The target is the probable molybdenum cofactor guanylyltransferase from Mycobacteroides.

Target sequence: MDQLAAVVLTGGESRRMGRDKAAIRWGGQTLTQRIVQTVGSRCSPVIVVRAPFQDIADVDAVIIADREPGQGPLVALGQGLRAVAEVGAGRAFVCAVDMPLIHAALIEELATGTGRIVLATADGRDHYLAAVYDVGLCDTIDELTAAGERRLGSLVEHVGAQRISISDPNWVVNVNTEAELNALPPLP

Starting binder sequence: MTREELARELKEYLREKGVEEVPRMYAEWRYPDAPDLSIEEIVEREPDDALDEFRRKVFEEAEEYARR

Co-folded model of the target and the binder:
Amino acid sequence: MDQLAAVVLTGGESRRMGRDKAAIRWGGQTLTQRIVQTVGSRCSPVIVVRAPFQDIADVDAVIIADREPGQGPLVALGQGLRAVAEVGAGRAFVCAVDMPLIHAALIEELATGTGRIVLATADGRDHYLAAVYDVGLCDTIDELTAAGERRLGSLVEHVGAQRISISDPNWVVNVNTEAELNALPPLP
Amino acid sequence: MTREELARELKEYLREKGVEEVPRMYAEWRYPDAPDLSIEEIVEREPDDALDEFRRKVFEEAEEYARR
């Protein structure tokens, strides 16, 4: 079984809500702690890419600071993938913290793919932040961002992707508020 | 140390380290409705009981971003 790293992107959305989504608590843990615990059950190492001054505590992960904050998830992804490449892993599962129902089975389904990008599809939508990326794409991302690209979709258009229709669309449901979290079914 | 002395200390340190963007990063994180605050304005807004922690956070983040 191939070694799979993970990249968790925790920055970018705090301004809209006036608070840090990564620090929102659910079931006695922050969303970040929960996501790192879940992805860490299947992935090693776990890299967290944090925004400046973001308080990421008590996680079993290597935490790196986003060197170009405010430039969107494509730029942050490139930094995460480079950190994975530096530790010698070839692929990484990539997610954000706002999908609290992410499950190890999702990662297992995506790991069966062989494309340079293997992304989850659910309910007719592509999920660029529930996907496995070849870490060599950090060089491609650098080229795209140097040319002014900022969208994850631009990378997928440039490289192509293998799409996997996942078994449970709930795994990739975005949650933006504590009320939405409290409406979710309990987890096992 | 007075708030003026703190602002001066941080400003000099950030200049020496070449990371003068750090106060804007702090303002964006801490004061999102006023992201363009200067270091002096930030220091004036921080509560008295948060000044030591504020100073520590700025020094630590400056060291992180000075590392290349």

All structures here were modeled, so every effect on binding is a prediction and not a measurement.

The first trial made two changes to the starting design, V22T/E61I. Binder V22 rested against target F53, while binder E61 touched the same ring, hydrogen-bonded to its backbone and formed a salt bridge with target R50. In simulations of the complex, the variant was predicted to bind far less favorably than the start, which remained the baseline. It had no reliable placement on the target. Isoleucine cannot make either of the glutamate's polar interactions, a likely cost, though threonine may also have been a poorer neighbor for the ring.

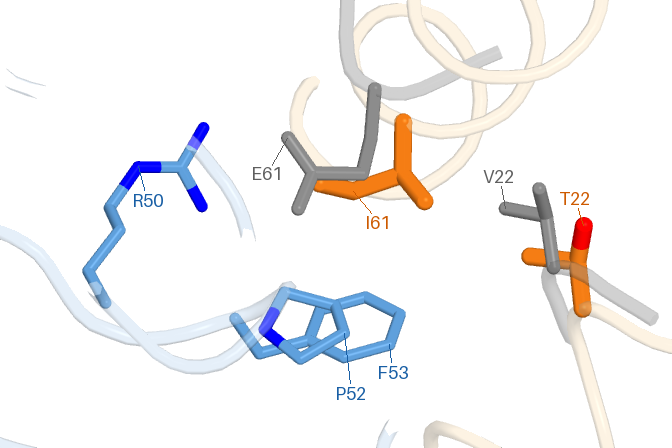
E61I and V22T are shown near target R50, P52 and F53, with old side chains in gray, new ones in orange and target residues in blue. In every panel, a dashed line is a polar contact in that particular model; a bond that most other predictions lack is treated as absent in the text.

The second trial was K57E/R67K. Binder K57 lay against target F53, and the binder's R67 made a backbone hydrogen bond to the target's own R67. The model expected binding to fall sharply, and it could not settle on a bound arrangement. Reversing the charge at 57 may have put an acid too near target D55, but the two changes could not be separated.

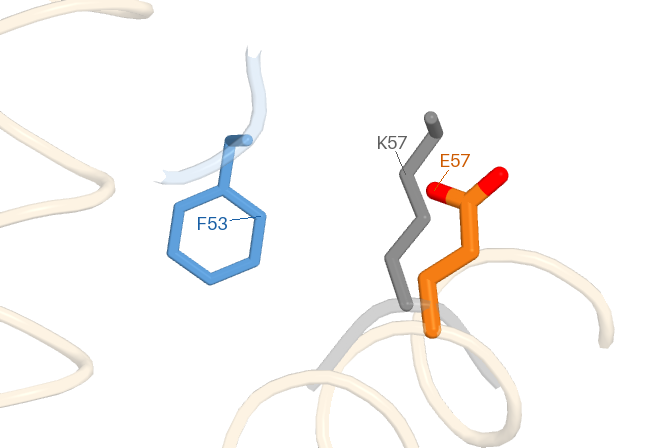
K57E is shown beside target F53, with the variant laid onto the earlier design's pose.

Next came E28M/Y65F. Binder E28 only grazed target R15. Binder Y65 sat against target P52, A65 and R67, hydrogen-bonded to the backbone of D66, and bonded through its own backbone to R67. Predicted affinity went up, and the variant became the baseline.

F65 kept the tyrosine's contacts except the bond to D66, and M28 reached target P69. Binder W29 gained contact with target D20, A51 and Q54, while binder M25 lost target F53 and binder E64 lost target A65. Added nonpolar contact plausibly helped, though neither change could be credited alone.

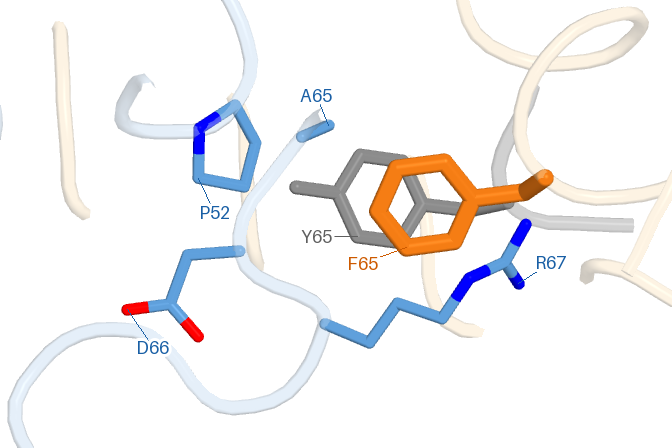
Y65F is shown with target P52, A65, D66 and R67.

F65E then replaced the binder ring that lay against target P52, A65 and R67. The modeled interface bound far worse, and no dependable pose emerged. A nearby arginine might seem to invite an acid, but this spot apparently needed a broad nonpolar face, and partly burying a carboxylate is costly.

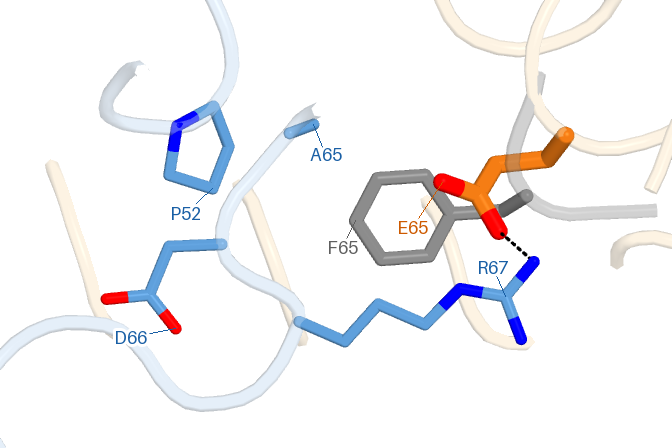
F65E is shown with target P52, A65, D66 and R67.

In M25T/R68N, the binder gave up a methionine touching target P52 and P69 and an arginine lying against the like-charged target R67. The simulated variant was predicted to bind much less favorably than the baseline. T25 still met both prolines, but N68 hardly reached the arginine. Binder W29 lost target D20 and A51, and binder E64 lost its backbone bond to target R67. A new salt bridge from binder E21 to that arginine evidently did not compensate, perhaps because the shorter side chains left a looser fit.

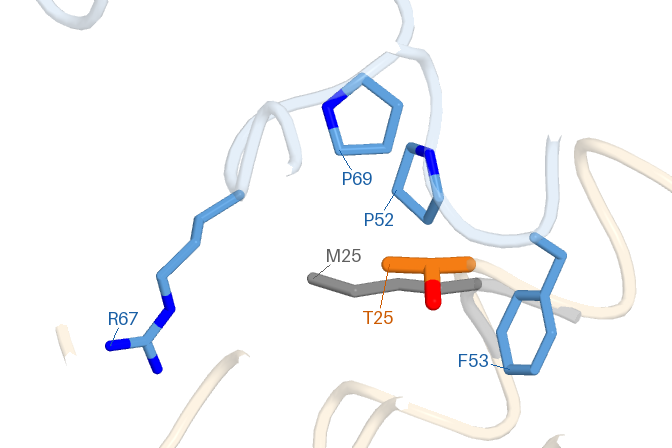
M25T is shown with target P52, F53, R67 and P69.

F65H put a smaller, polar ring where the binder's phenylalanine met target P52, A65 and R67. The model expected binding to drop steeply. H65 kept its contact and backbone bond with target R67 but lost P52 and A65, and binder E64 lost its backbone bond too. Histidine was probably too small or too polar to cover the proline and alanine.

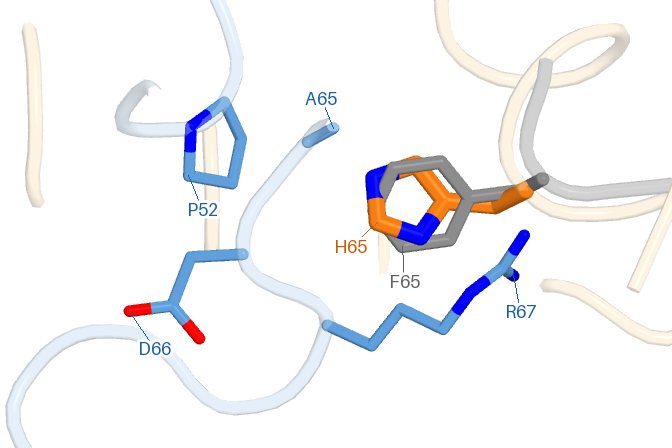
F65H is shown with target P52, A65, D66 and R67.

F65W tried a larger ring against the same target residues. Predicted affinity went far down. W65 touched only target R67, without the backbone hydrogen bond. The indole probably could not fit where the phenyl ring had, suggesting that shape mattered here as well as aromatic character.

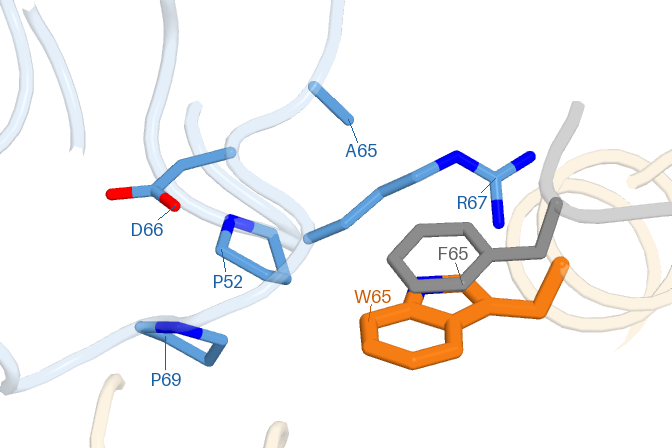
F65W is shown with target P52, A65, D66, R67 and P69.

The next trial, P32A/R68Y, changed two binder loop residues. P32 just brushed target R15, and R68 lay against target R67. The computed interface bound much worse. A32 made no lasting contact, Y68 stayed against the arginine, and binder E64 lost its backbone bond to it. Removing a like-charge pairing was therefore not enough. Losing the proline may have loosened its loop, but the contacts did not clearly account for so large a drop.

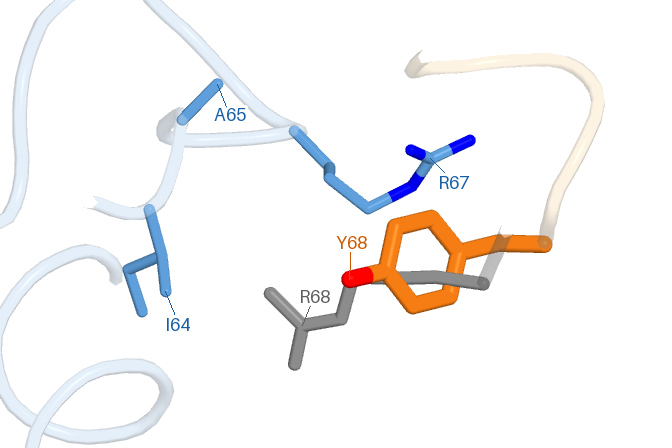
R68Y is shown with target I64, A65 and R67.

M28F exchanged the binder methionine that touched target P69 for a ring. In the modeled complex, the variant was predicted to bind less favorably than the baseline. F28 kept P69 and added target G70, so touching more of the target did not help. A flexible methionine may have followed this loop more comfortably than a rigid ring.

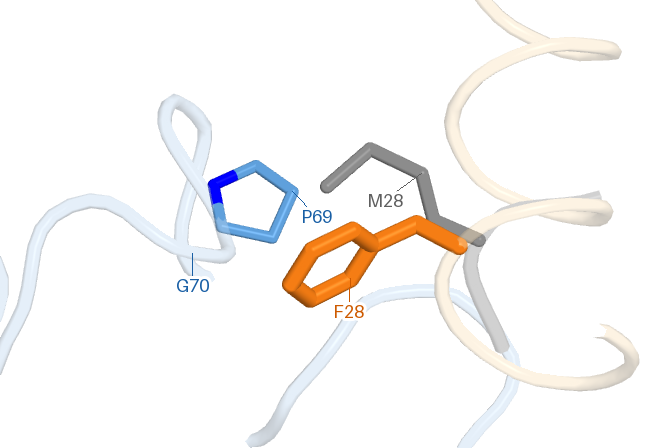
M28F is shown with target P69 and G70.

E64R reversed the charge of a binder residue whose backbone hydrogen-bonded to target R67. The model expected binding to hold roughly steady, and the baseline was kept. The backbone bond disappeared and R64 came near the like-charged target R50, while binder M25 regained target F53. These effects may have offset each other. Either way, an acid did not seem necessary at 64.

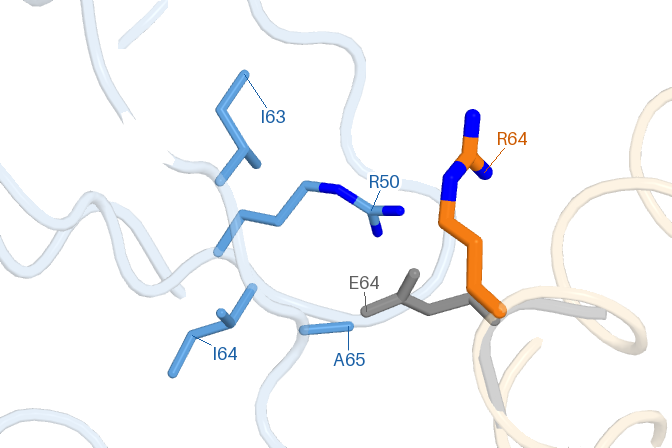
E64R is shown with target R50, I63, I64 and A65.

R30W placed a bulky aromatic group where the binder's arginine had no consistent contact with the target. Predicted affinity went down. W30 only skimmed target F53, and although binder M25 regained that ring, binder E64 lost its backbone bond to target R67. The tryptophan probably buried too little surface to repay the disturbance.

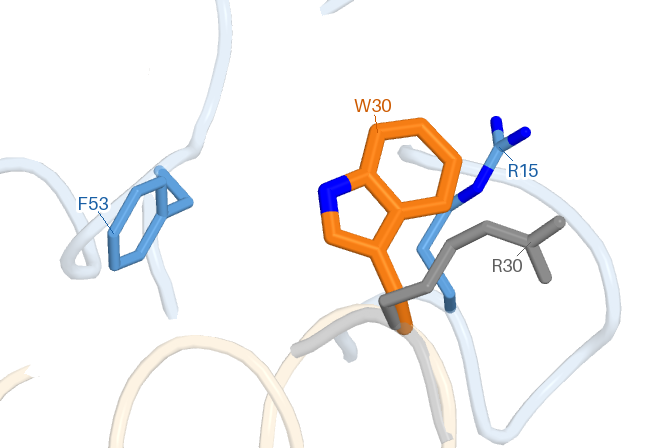
R30W is shown with target R15 and F53.

M25Y changed the binder residue lying against target P52 and P69. The modeled interface bound about as well as before, and the change was not carried forward. Y25 kept both prolines, reached target F53 and hydrogen-bonded to the backbone of target R67. There was apparently room for a ring, but the new bond may only have repaid the cost of taking the hydroxyl out of water.

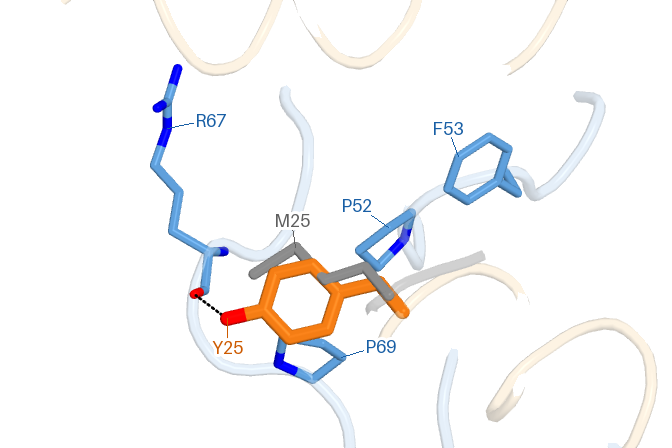
M25Y is shown with target P52, F53, R67 and P69.

R30E/V58N altered binder R30, which had no stable target contact, and binder V58, which touched target F53 in the baseline. The simulated variant was expected to bind far less favorably and had no convincing position on the target. Asparagine is more polar than valine and could have spoiled the nonpolar surroundings of F53, although the charge reversal at 30 may have contributed.

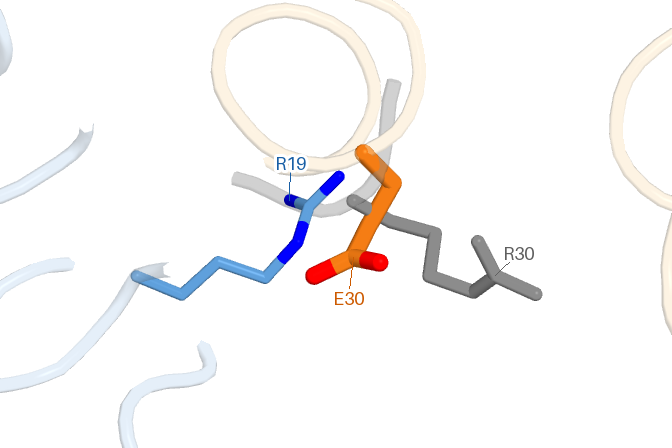
R30E is shown near target R19, with the variant laid onto the earlier design's pose.

E64P put proline into the binder's fourth helix, at the residue whose backbone bonded to target R67. The model expected a large fall in binding. P64 kept that bond, but neighboring binder F65 lost its own. Proline lacks an amide hydrogen and restricts the backbone, so it probably distorted the helix end that presented F65.

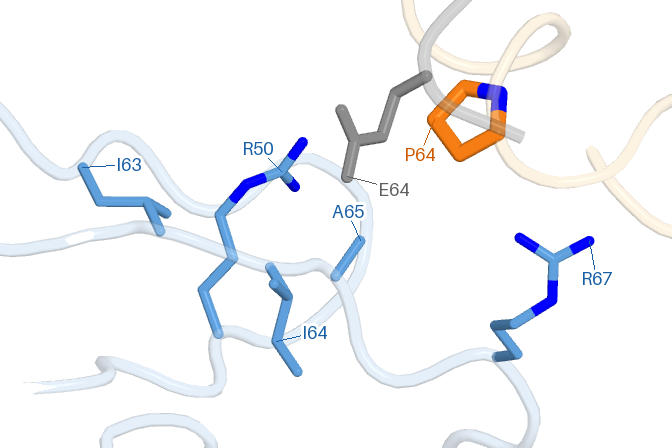
E64P is shown with target R50, I63, I64, A65 and R67.

E64N tried a short, neutral amide in place of the same glutamate, with its backbone bond to target R67. Predicted affinity went up, and the new baseline carried E28M/E64N/Y65F. N64 kept the bond, binder M25 regained target F53, and binder E61 lost a contact with target P52. The M25 contact had also returned with E64R and R30W, so it could not explain the gain alone. Asparagine often suits helix ends and may have eased the local backbone geometry.

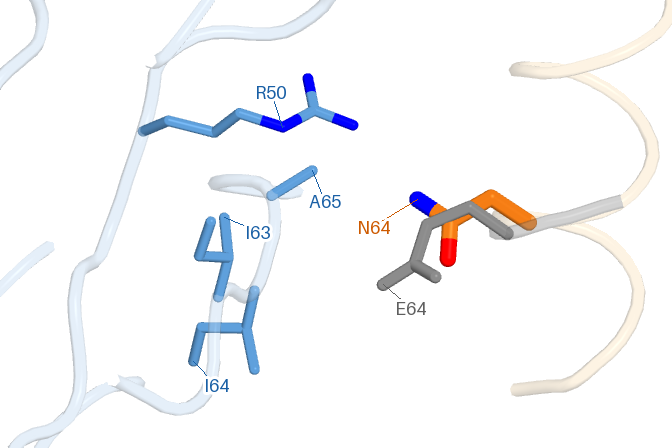
E64N is shown with target R50, I63, I64 and A65.

E61A trimmed away the binder side chain that paired with target R50 and met both the ring and backbone of target F53. The computed interface bound far worse, with no trustworthy pose. Because this change stood alone, it singled out the glutamate as a likely anchor. It also agreed with the first trial, where isoleucine had removed the same carboxylate.

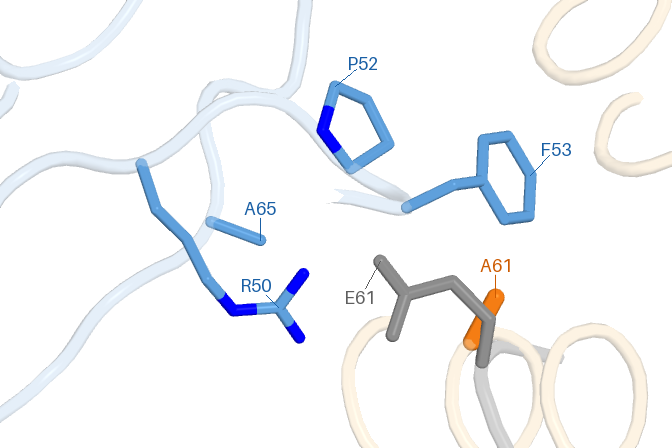
E61A is shown with target R50, P52, F53 and A65.

F65V offered a small, branched hydrophobic group in place of the binder ring against target P52, A65 and R67. In simulations it was predicted to bind much less favorably than the baseline. V65 touched only R67 and lacked the backbone bond. Binder E61 regained target P52, but binder W29 lost target D20, binder V58 lost target F53, and binder K57 lost a salt bridge to target D55. Valine was probably too short to fill the site, letting the wider interface shift.

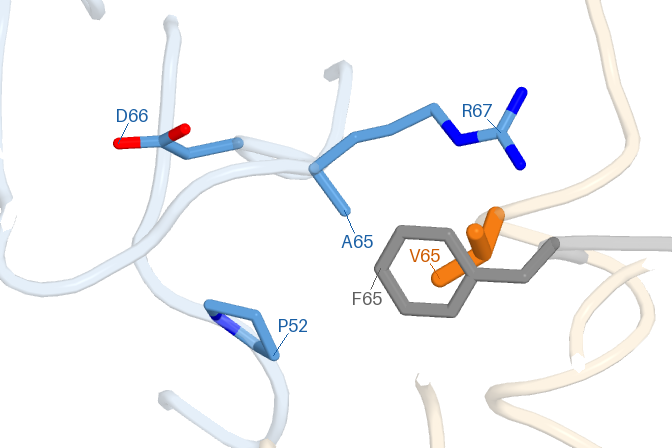
F65V is shown with target P52, A65, D66 and R67.

K57R kept the positive charge on a binder residue that lay against target F53 and paired with target D55. The model expected binding to stay about level, so lysine was retained. R57 preserved both interactions and added a hydrogen bond to the F53 backbone, while binder W29 lost target A51. Either long, basic side chain seemed able to serve here.

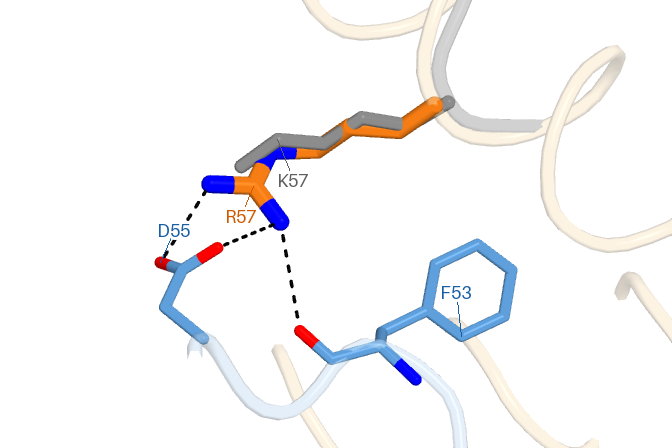
K57R is shown with target F53 and D55.

The best design overall was E28M/E64N/Y65F, which had a confidently modeled interface and was predicted to bind far better than the start.

Final binder sequence: MTREELARELKEYLREKGVEEVPRMYAMWRYPDAPDLSIEEIVEREPDDALDEFRRKVFEEAENFARR

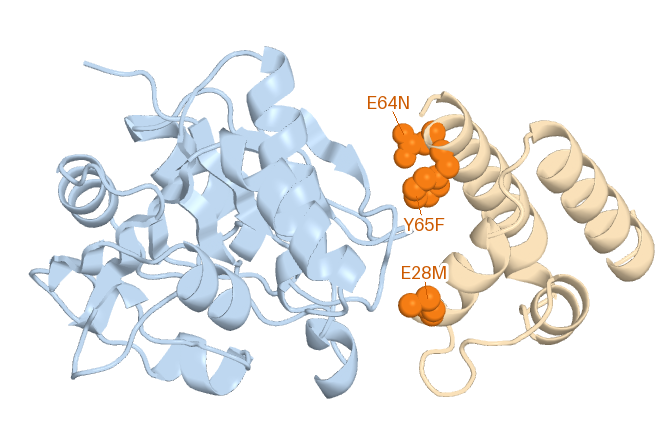
The whole final complex is shown with the target in pale blue, the binder in pale orange and the side chains that differ from the start as orange spheres.

The predictions favored a binder that surrounded target F53 with nonpolar surface, supplied here by V22, M25, Y26, W29, V58 and the stems of K57 and E61. They favored glutamate at binder position 61, bridging target R50 and the F53 backbone, and lysine or arginine at 57, facing target D55. At 65 they favored phenylalanine, covering target P52, A65 and R67 while its backbone bonded to R67. Around target P69, methionine was preferred to phenylalanine at binder position 28, and methionine or tyrosine served at 25. Asparagine was the best of the residues tried at 64.

The modeled results argued against removing the acid at binder position 61, replacing F65 with a charged, smaller or bulkier side chain, and placing proline at 64 or tryptophan at 30. They also discouraged polar replacements at 22, 25 and 58, an acid at 57 and the loss of P32 or R68, though that evidence came only from paired changes. Extra contacts did not reliably raise predicted affinity, and the favored designs kept E61 and F65 seated on either side of target P52.